# A nanobody against the strand and helix of a bacterial PH domain protein

A lysine projected from a helix beside an exposed β-strand, offering a binder both a charged tip and a long hydrocarbon stem. It marked the site studied here, on a bacterial pleckstrin homology (PH) domain-containing protein from Flavobacterium.

Target sequence: MFAVFIAIVTMFYFSLQDNQIEINDNIVKIKGNYGINLKTSEIKSIELVNELPKISIKTNGFALQTIKKGKFKTKNGENVKLFINSIKQPIIYITTNNNEKIYYSSKEKSNEEIFDQLKNEMKK

Starting nanobody: EVKLVESGGGLVQPGGSLRLSCAASGSNIRFKTMGWYRQTPGKQRDLVADITSGGGTKYGDSVKGRFTISRDNTKNTVYLQMNSLKPEDTAVYYCYGDTGNTRLYWGQGTQVTVSS

This is the structural model for those sequences.
């Protein structure tokens, strides 16, 4: 009971932590639970957007209030990967050559500054 | 959905010419800057040329005087005229479009091979 409770609380705690993002050497790494690695050569577009698409279901992820991480399906039936750590705007929207759709928002860092770093890395 | 569609790549002999085209499709997006980068395997992308909607141009040092960039704002299309091609110009050429601060798009790339 006690050890299981601590394990559950610990896993919950880490799911609430901001996803750190590393942008260097032609790699974009989103760390943490459900994290991903992308080569900049795999990225088709990046955009700053002010809202998420409407989400219908969580297929494999974590969701609590405004925090959403992992794989979700939109109301229009599209698969998306979310790394939403706050309600802050703007949100970074990334599409890949394989038509993957990824939304990222940091709660602790400026999303505009992260976007500028990503844009600069894609132009290297 | 916005897509950048590249065309005009191919195989050419040294000293030859090619003209690349890149058209934006799928929306009425207006790009402030359109241009071209190129990449050889294992290397970073290099700026080839870009052009602003107002006609301002920038060229990479290795292509100045040989390549000419132009654009048609009404068709959302950018062109790269490549003259006096050298084996060193062999690369995948990527079109890009930048709206200034909120959106950046890349094409899928077109292969240019300069070989005898």
């Amino acid at each position: 009971m006690f050890a299981v409770f601590i394990a559950i609380v610990t896993m919950f705690y880490f799911s609430l932590q901001d996803n750190q993002i590393e942008i260097n050497d032609n790699i974009v790494k989103i760390k943490g639970n459900y994290g991903i690695n992308l080569k900049t050569s795999e990225i088709k577009s990046i955009e700053l957007v002010n809202e998420l698409p409407k989400i219908s279901i969580k297929t494999n992820g974590f969701a609590l209030q405004t925090i959403k991480k992992g794989k979700f399906k939109t109301k229009n039936g599209e698969n998306v990967k979310l790394f939403i750590n706050s309600i802050k705007q703007p949100i970074i929207y990334i599409t890949t050559n394989n038509n993957e759709k990824i939304y990222y928002s940091s709660k602790e860092k400026s999303n505009e500054e992260i976007f500028d770093q990503l844009k600069n890395e894609m132009k290297k | 959905e916005v897509k950048l569609v590249e065309s005009g790549g191919g195989l050419v002999q040294p000293g030859g010419s090619l003209r690349l085209s890149c058209a934006a499709s799928g929306s009425n997006i207006r790009f402030k800057t359109m241009g071209w980068y190129r990449q050889t395997p294992g290397k970073q992308r290099d700026l080839v040329a870009d052009i602003t909607s107002g006609g301002g141009t920038k060229y990479g040092d290795s292509v100045k005087g040989r390549f000419t960039i132009s654009r048609d704002n009404t068709k959302n299309t950018v062109y790269l005229q490549m003259n006096s091609l050298k084996p060193e110009d062999t690369a995948v050429y990527y079109c890009y479009g930048d709206t200034g601060n909120t959106r950046l798009y890349w094409g899928q790339g077109t292969q240019v091979t300069v070989s005898s």

All structures were computed, and every shift in binding reflects a prediction model's assessment of the interface, not a measurement. Residues are numbered sequentially along each chain, without an antibody numbering scheme.

That lysine, target K119, and its neighbour K123 formed salt bridges with D98 in the binder's CDR3 loop. Binder T102, L104 and W106 paired backbone to backbone with target strand residues L48, I46 and K44, respectively. Each trial altered the running best, initially this design, and only changes that improved on it were carried forward.

## The helix lysines and the strand edge

Trial 1 combined D98G and R103F, and predicted affinity was lower. Glycine removed the carboxylate facing the target's lysines, while phenylalanine could not replace the salt bridge from binder R103 to target E47. The model could not place the variant reliably, so lost charge pairing was only an inferred cause.

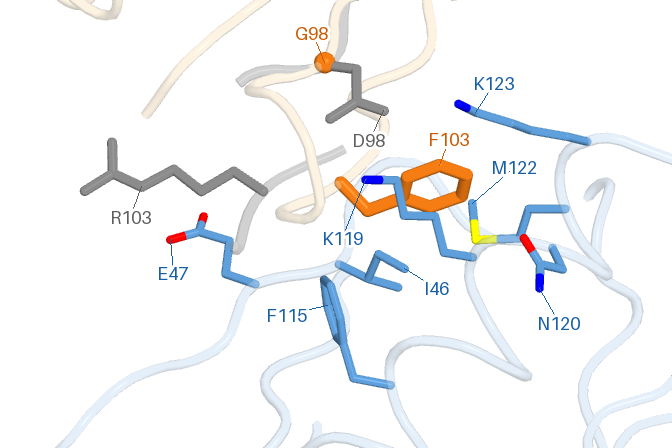
R103F and D98G laid onto the earlier pose near target E47, K119 and K123, with old side chains gray, new ones orange and target residues blue. These views use one predicted model apiece and draw its polar contacts as dashes; the description keeps to bonds found in a majority of the models.

In trial 2, D98S, N101D and T102D made the nanobody far less likely to bind, by the model. Binder N101 had only grazed target L48, F115 and K119, while T102 had paired with the strand. No dependable pose emerged, and acids further along the loop apparently could not substitute for D98.

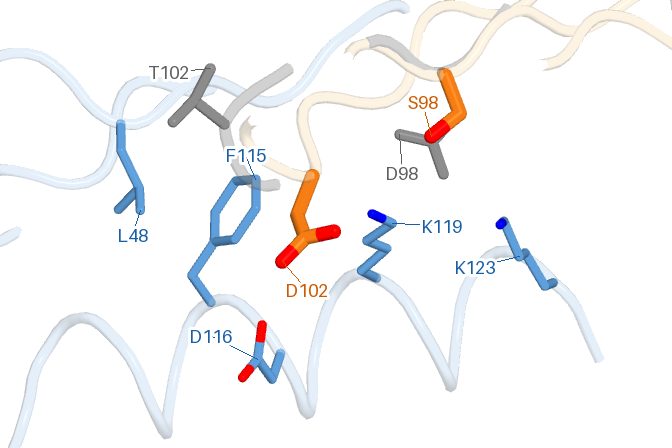
T102D and D98S overlaid on the earlier pose, with target L48, D116, K119 and K123.

Trial 3 made the single change T102M, which lowered predicted affinity. The threonine had bonded to target L48 through its backbone, as methionine could in principle. The new pose was uncertain, but a short, β-branched side chain may better support the extended shape needed for strand pairing.

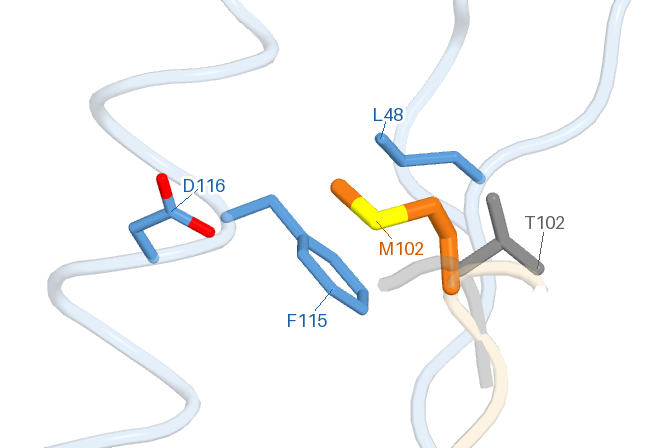
T102M beside target L48, F115 and D116.

With D98S and N101W in trial 4, predicted affinity fell steeply. The binder gave up the acid that met target K119 and K123, and no clear pose remained. A large ring at the peripheral position 101 seemingly offered little compensation.

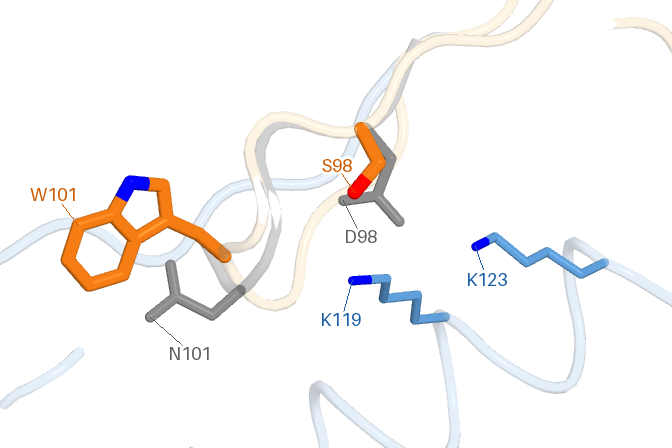
N101W and D98S on the earlier pose, near target K119 and K123.

Trial 5 paired D98A with L104Q, and the model judged binding less likely. Binder L104 had nestled against target I46, K119, M122 and K123, between strand and helix. Polar glutamine probably suited that greasy surface poorly, although the variant had no reliable pose and had also lost its aspartate.

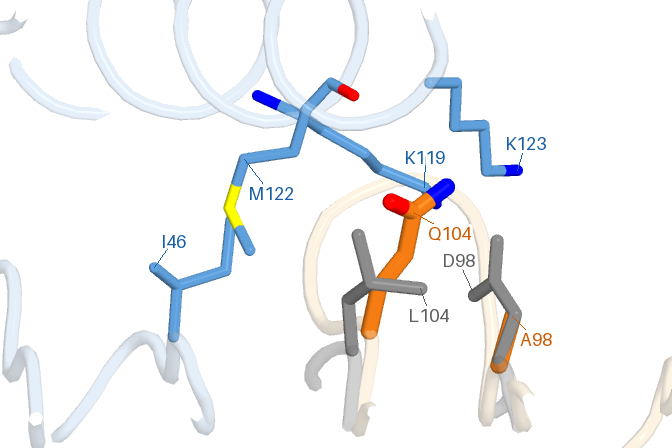
L104Q and D98A on the earlier pose, among target I46, K119, M122 and K123.

Trial 6 introduced D98W, R103V and Y105K, giving lower predicted affinity. Binder Y105 had rested on target S45 and E47 and hydrogen-bonded to the latter. Its ring disappeared along with the charges at 98 and 103, and the unresolved pose left no way to divide the blame.

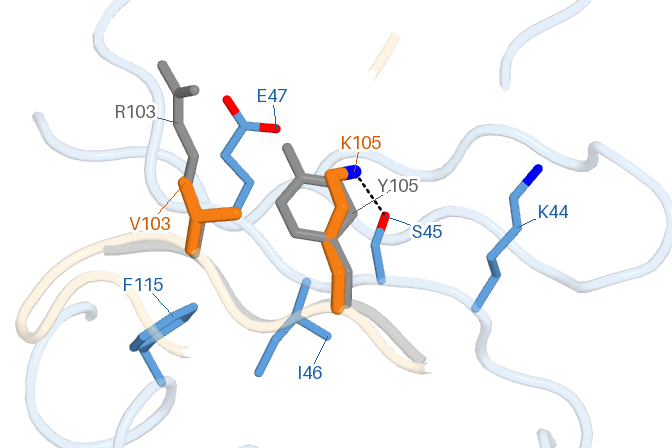
Y105K and R103V along target K44, S45, I46 and E47.

Trial 7 tested D98W alone, and predicted affinity was far lower. No trustworthy pose was found, plausibly because a bulky neutral ring could not pair with target K119 and K123. The same change had accompanied a milder loss in trial 6, a difference the contacts did not explain.

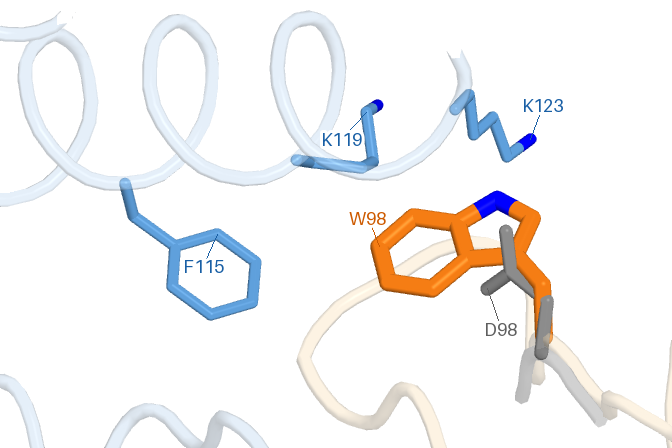
D98W near target F115, K119 and K123.

Y96T, R103I and L104K, in trial 8, left binding much less likely in the model. Binder Y96 had merely brushed target K123, whereas R103 had paired with target E47 and L104 had lain against the helix. Placing a positive charge among the target's lysines was a plausible liability, though the variant's placement was uncertain.

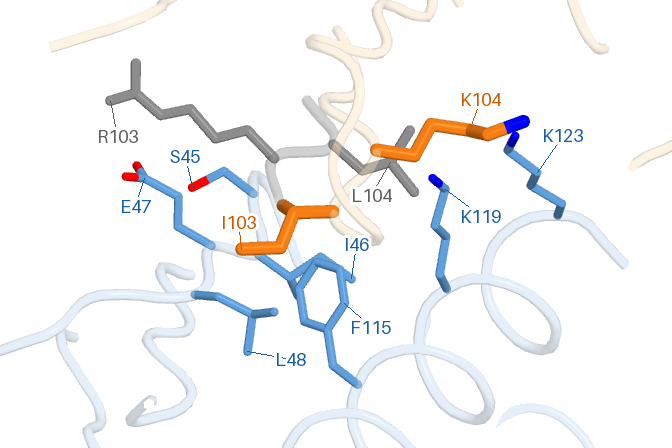
L104K and R103I on the earlier pose, with target I46, E47, K119 and K123.

## CDR1 and the contacts of CDR3

Trial 9 made the change K32A in CDR1, and predicted affinity was far higher. Neither residue touched the target steadily. Elsewhere, binder N101 gained a backbone hydrogen bond to target K119, while binder Y105 lost its hold on target E47. The effect was presumably indirect, perhaps through loop shape or reduced repulsion from a lysine-rich site. This variant became the running best.

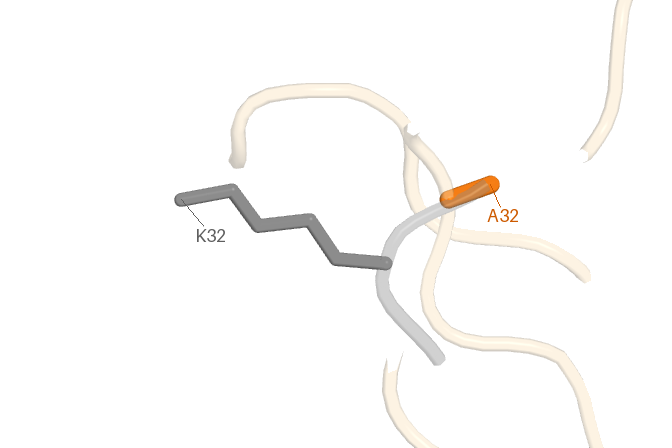
K32A, with no target residue close enough to be drawn.

Trial 10 brought Y96E, D98F and Y105D, and modelled affinity dropped sharply. Both tyrosines made only glancing contact in the running best, but D98 still bridged target K119 and K123. The new acids apparently could not take over that role, and the model settled on no firm pose.

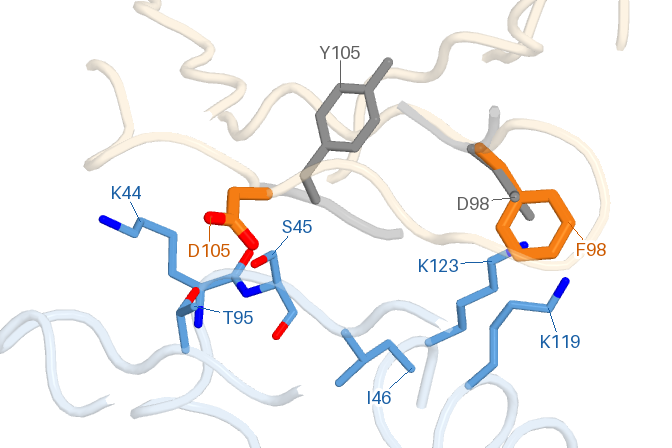
D98F and Y105D on the earlier pose, near target K44, S45, K119 and K123.

## The groove between strand and helix

In trial 11, N101K and L104F left predicted affinity about the same. Phenylalanine kept leucine's packing partners and its backbone bond to target I46. The backbone hydrogen bond to target K119 passed from binder residue 101 to G100, and D98 gained packing on that lysine, while binder T102 lost packing on target L48. These shifts may have cancelled out, and the running best stood.

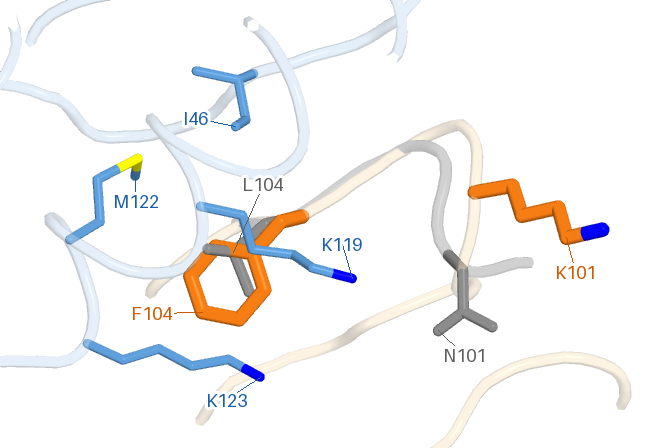
L104F and N101K with target I46, K119, M122 and K123.

Trial 12 combined I29V, R103K and L104F, making the nanobody more likely to bind, by the model. Binder V29 had no steady target contact, while K103 and F104 retained their predecessors' contacts. Binder Y105 regained its packing and hydrogen bond with target E47. As before, G100 replaced N101 in bonding to target K119, and T102 lost packing on target L48. No single change could be credited, and all three were carried forward.

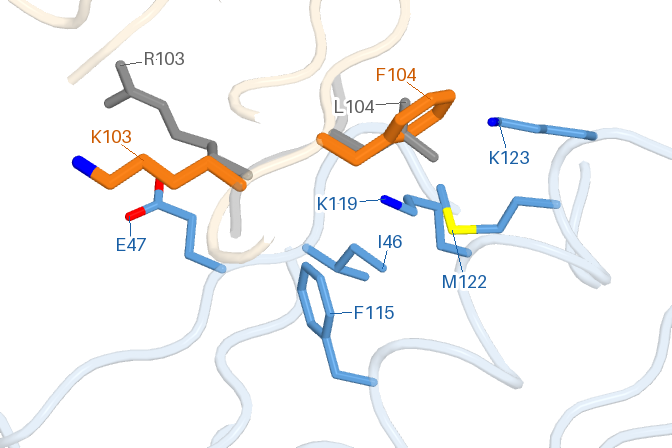
L104F and R103K against target I46, E47, K119, M122 and K123.

Trial 13 applied T33I, K103R and F104L, and predicted affinity was much lower. Binder position 33 had no stable contact either way, leucine touched the same target residues as phenylalanine, and arginine even added a salt bridge to target E47. The contacts did not explain the loss, though poorer filling of the groove or altered loop support was possible.

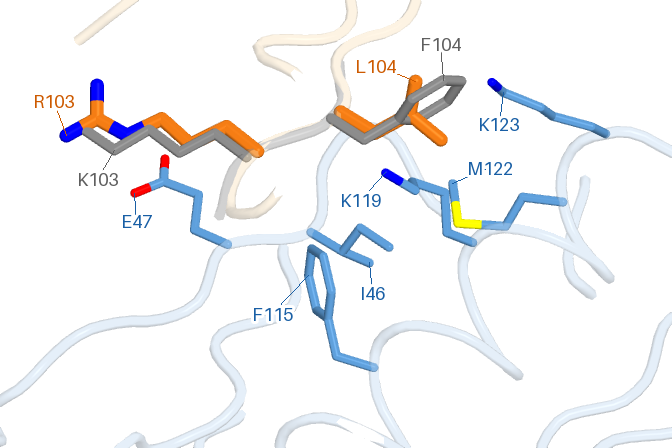
F104L and K103R beside target I46, E47, K119, M122 and K123.

R30K and N101K, in trial 14, raised predicted affinity. Binder position 30 still made no steady contact, and K101 skimmed target L48 and F115 as asparagine had. Binder T102 recovered its packing on target L48, suggesting a subtle adjustment of the loop. Both changes entered the running best, their separate contributions unknown.

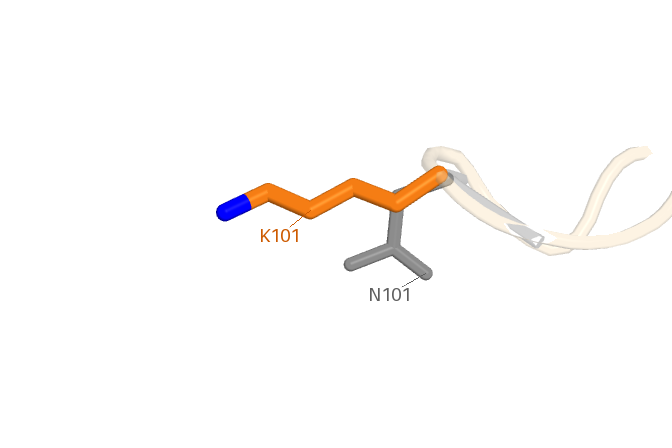
N101K, with no target residue near enough to appear.

## The CDR3 turn and its neighbours

Trial 15 joined D98S to G100V, and the model found binding far less likely. Binder D98 had packed on target K119 besides forming its salt bridges, and the backbone of G100 had bonded to the same lysine. No convincing pose remained. Lost charge could have sufficed, although valine may also have strained the turn.

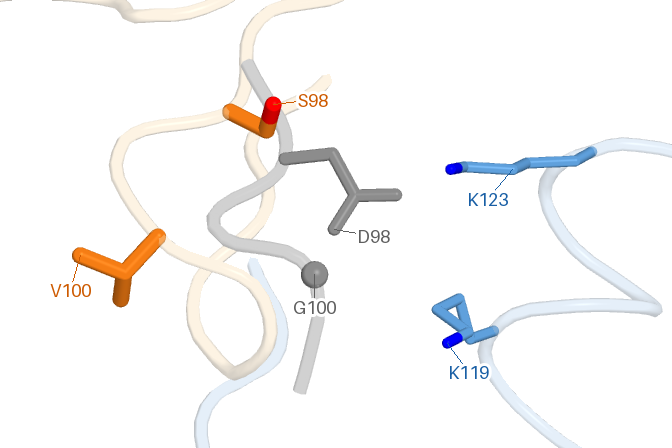
D98S and G100V near target K119 and K123.

After G100N and F104L in trial 16, predicted affinity was far lower. The backbone bonds to target K119 and I46 survived, as did the packing partners, so the contacts gave no clear cause. As in trial 13, leucine may have filled the groove less fully, but neither trial isolated it.

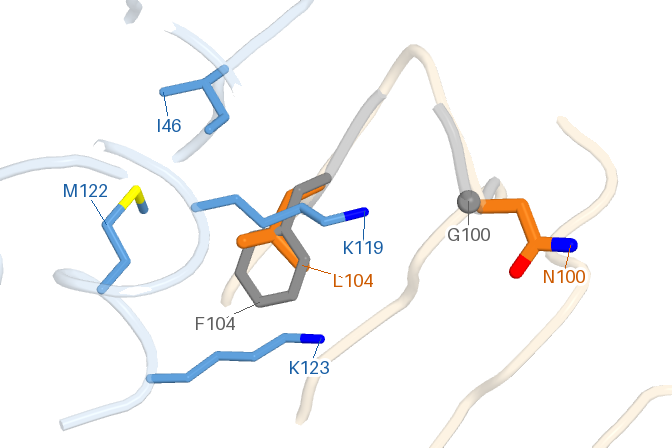
F104L and G100N with target I46, K119, M122 and K123.

Trial 17 made only F104Y, and predicted affinity fell a long way. Tyrosine kept the ring's contacts, but target K123 lost its salt bridge with binder D98 and its packing with binder Y37. Target K119 also lost its bond to binder G100. The added hydroxyl probably fitted the groove poorly and disturbed the flanking lysines.

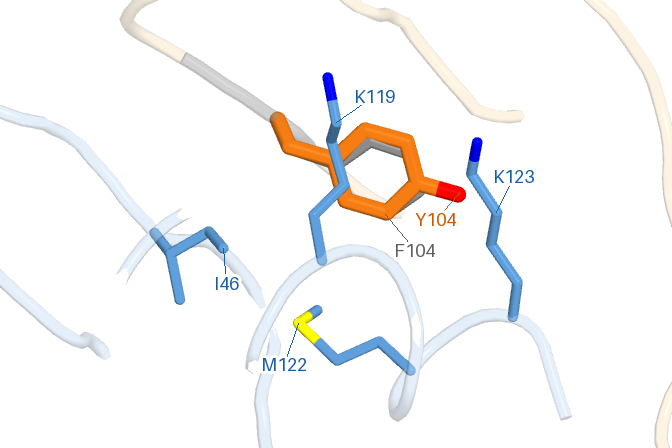
F104Y among target I46, K119, M122 and K123.

In trial 18, D98P and T102N made binding much less likely, by the model. Proline removed the charge facing the target's lysines, and asparagine replaced a threonine that had both bonded to and packed on target L48. Helix and strand contacts may each have suffered, but the pose was too uncertain to tell.

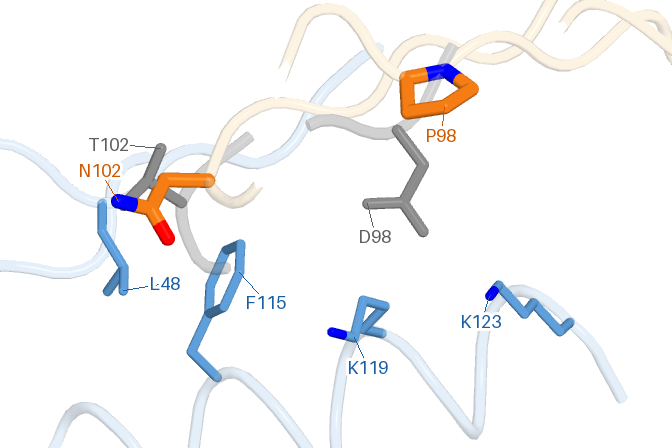
T102N and D98P near target L48, F115, K119 and K123.

Trial 19 combined G100S, T102V and F104Y, with far lower predicted affinity. Valine preserved the contacts with target L48, but serine lost the bond to target K119, and tyrosine traded target M122 and K123 for F115. Binder D98 let go of the lysines. New contacts from binder R45 to target K124, and a salt bridge from binder K103 to target E47, apparently could not offset this rearrangement.

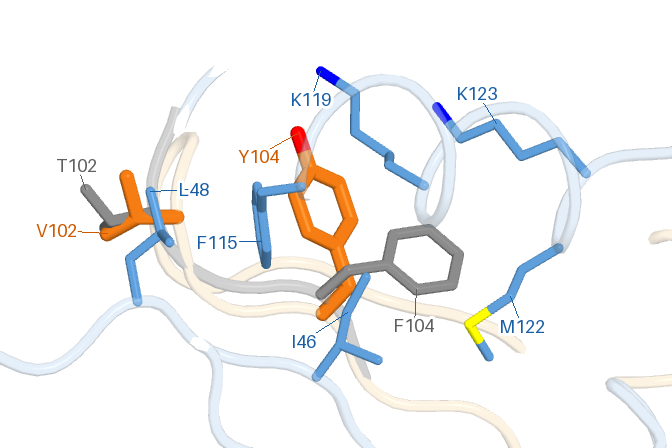
F104Y and T102V with target I46, L48, F115, K119, M122 and K123.

## The whole interface

The overall best design came from trial 14 and carried I29V, R30K, K32A, N101K, R103K and L104F. Its interface was confidently modelled, and its predicted affinity was far higher than that of the starting nanobody.

Final nanobody: EVKLVESGGGLVQPGGSLRLSCAASGSNVKFATMGWYRQTPGKQRDLVADITSGGGTKYGDSVKGRFTISRDNTKNTVYLQMNSLKPEDTAVYYCYGDTGKTKFYWGQGTQVTVSS

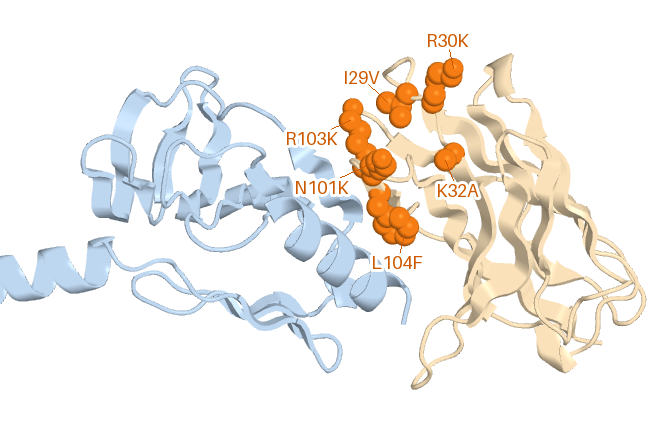
The whole final complex, with the target pale blue, the binder pale orange and side chains that differ from the start as orange spheres.

The predictions favored a binder whose backbone at 102, 104 and 106 paired with the target's strand while an aspartate at 98 engaged target K119 and K123. They favored a hydrophobic residue at 104, phenylalanine in the best design, against target I46, M122 and the lysine stems. Around this core, the best binder kept glycine at 100, threonine at 102, and a basic residue at 103 with tyrosine at 105 facing target E47. Away from the contacts, alanine was strongly preferred to lysine at 32.

The clearest things to avoid were tryptophan at 98, methionine at 102 and tyrosine at 104. More broadly, every variant that gave up D98, replaced G100 or put a polar side chain at 104 had lower predicted affinity, although most carried other changes too.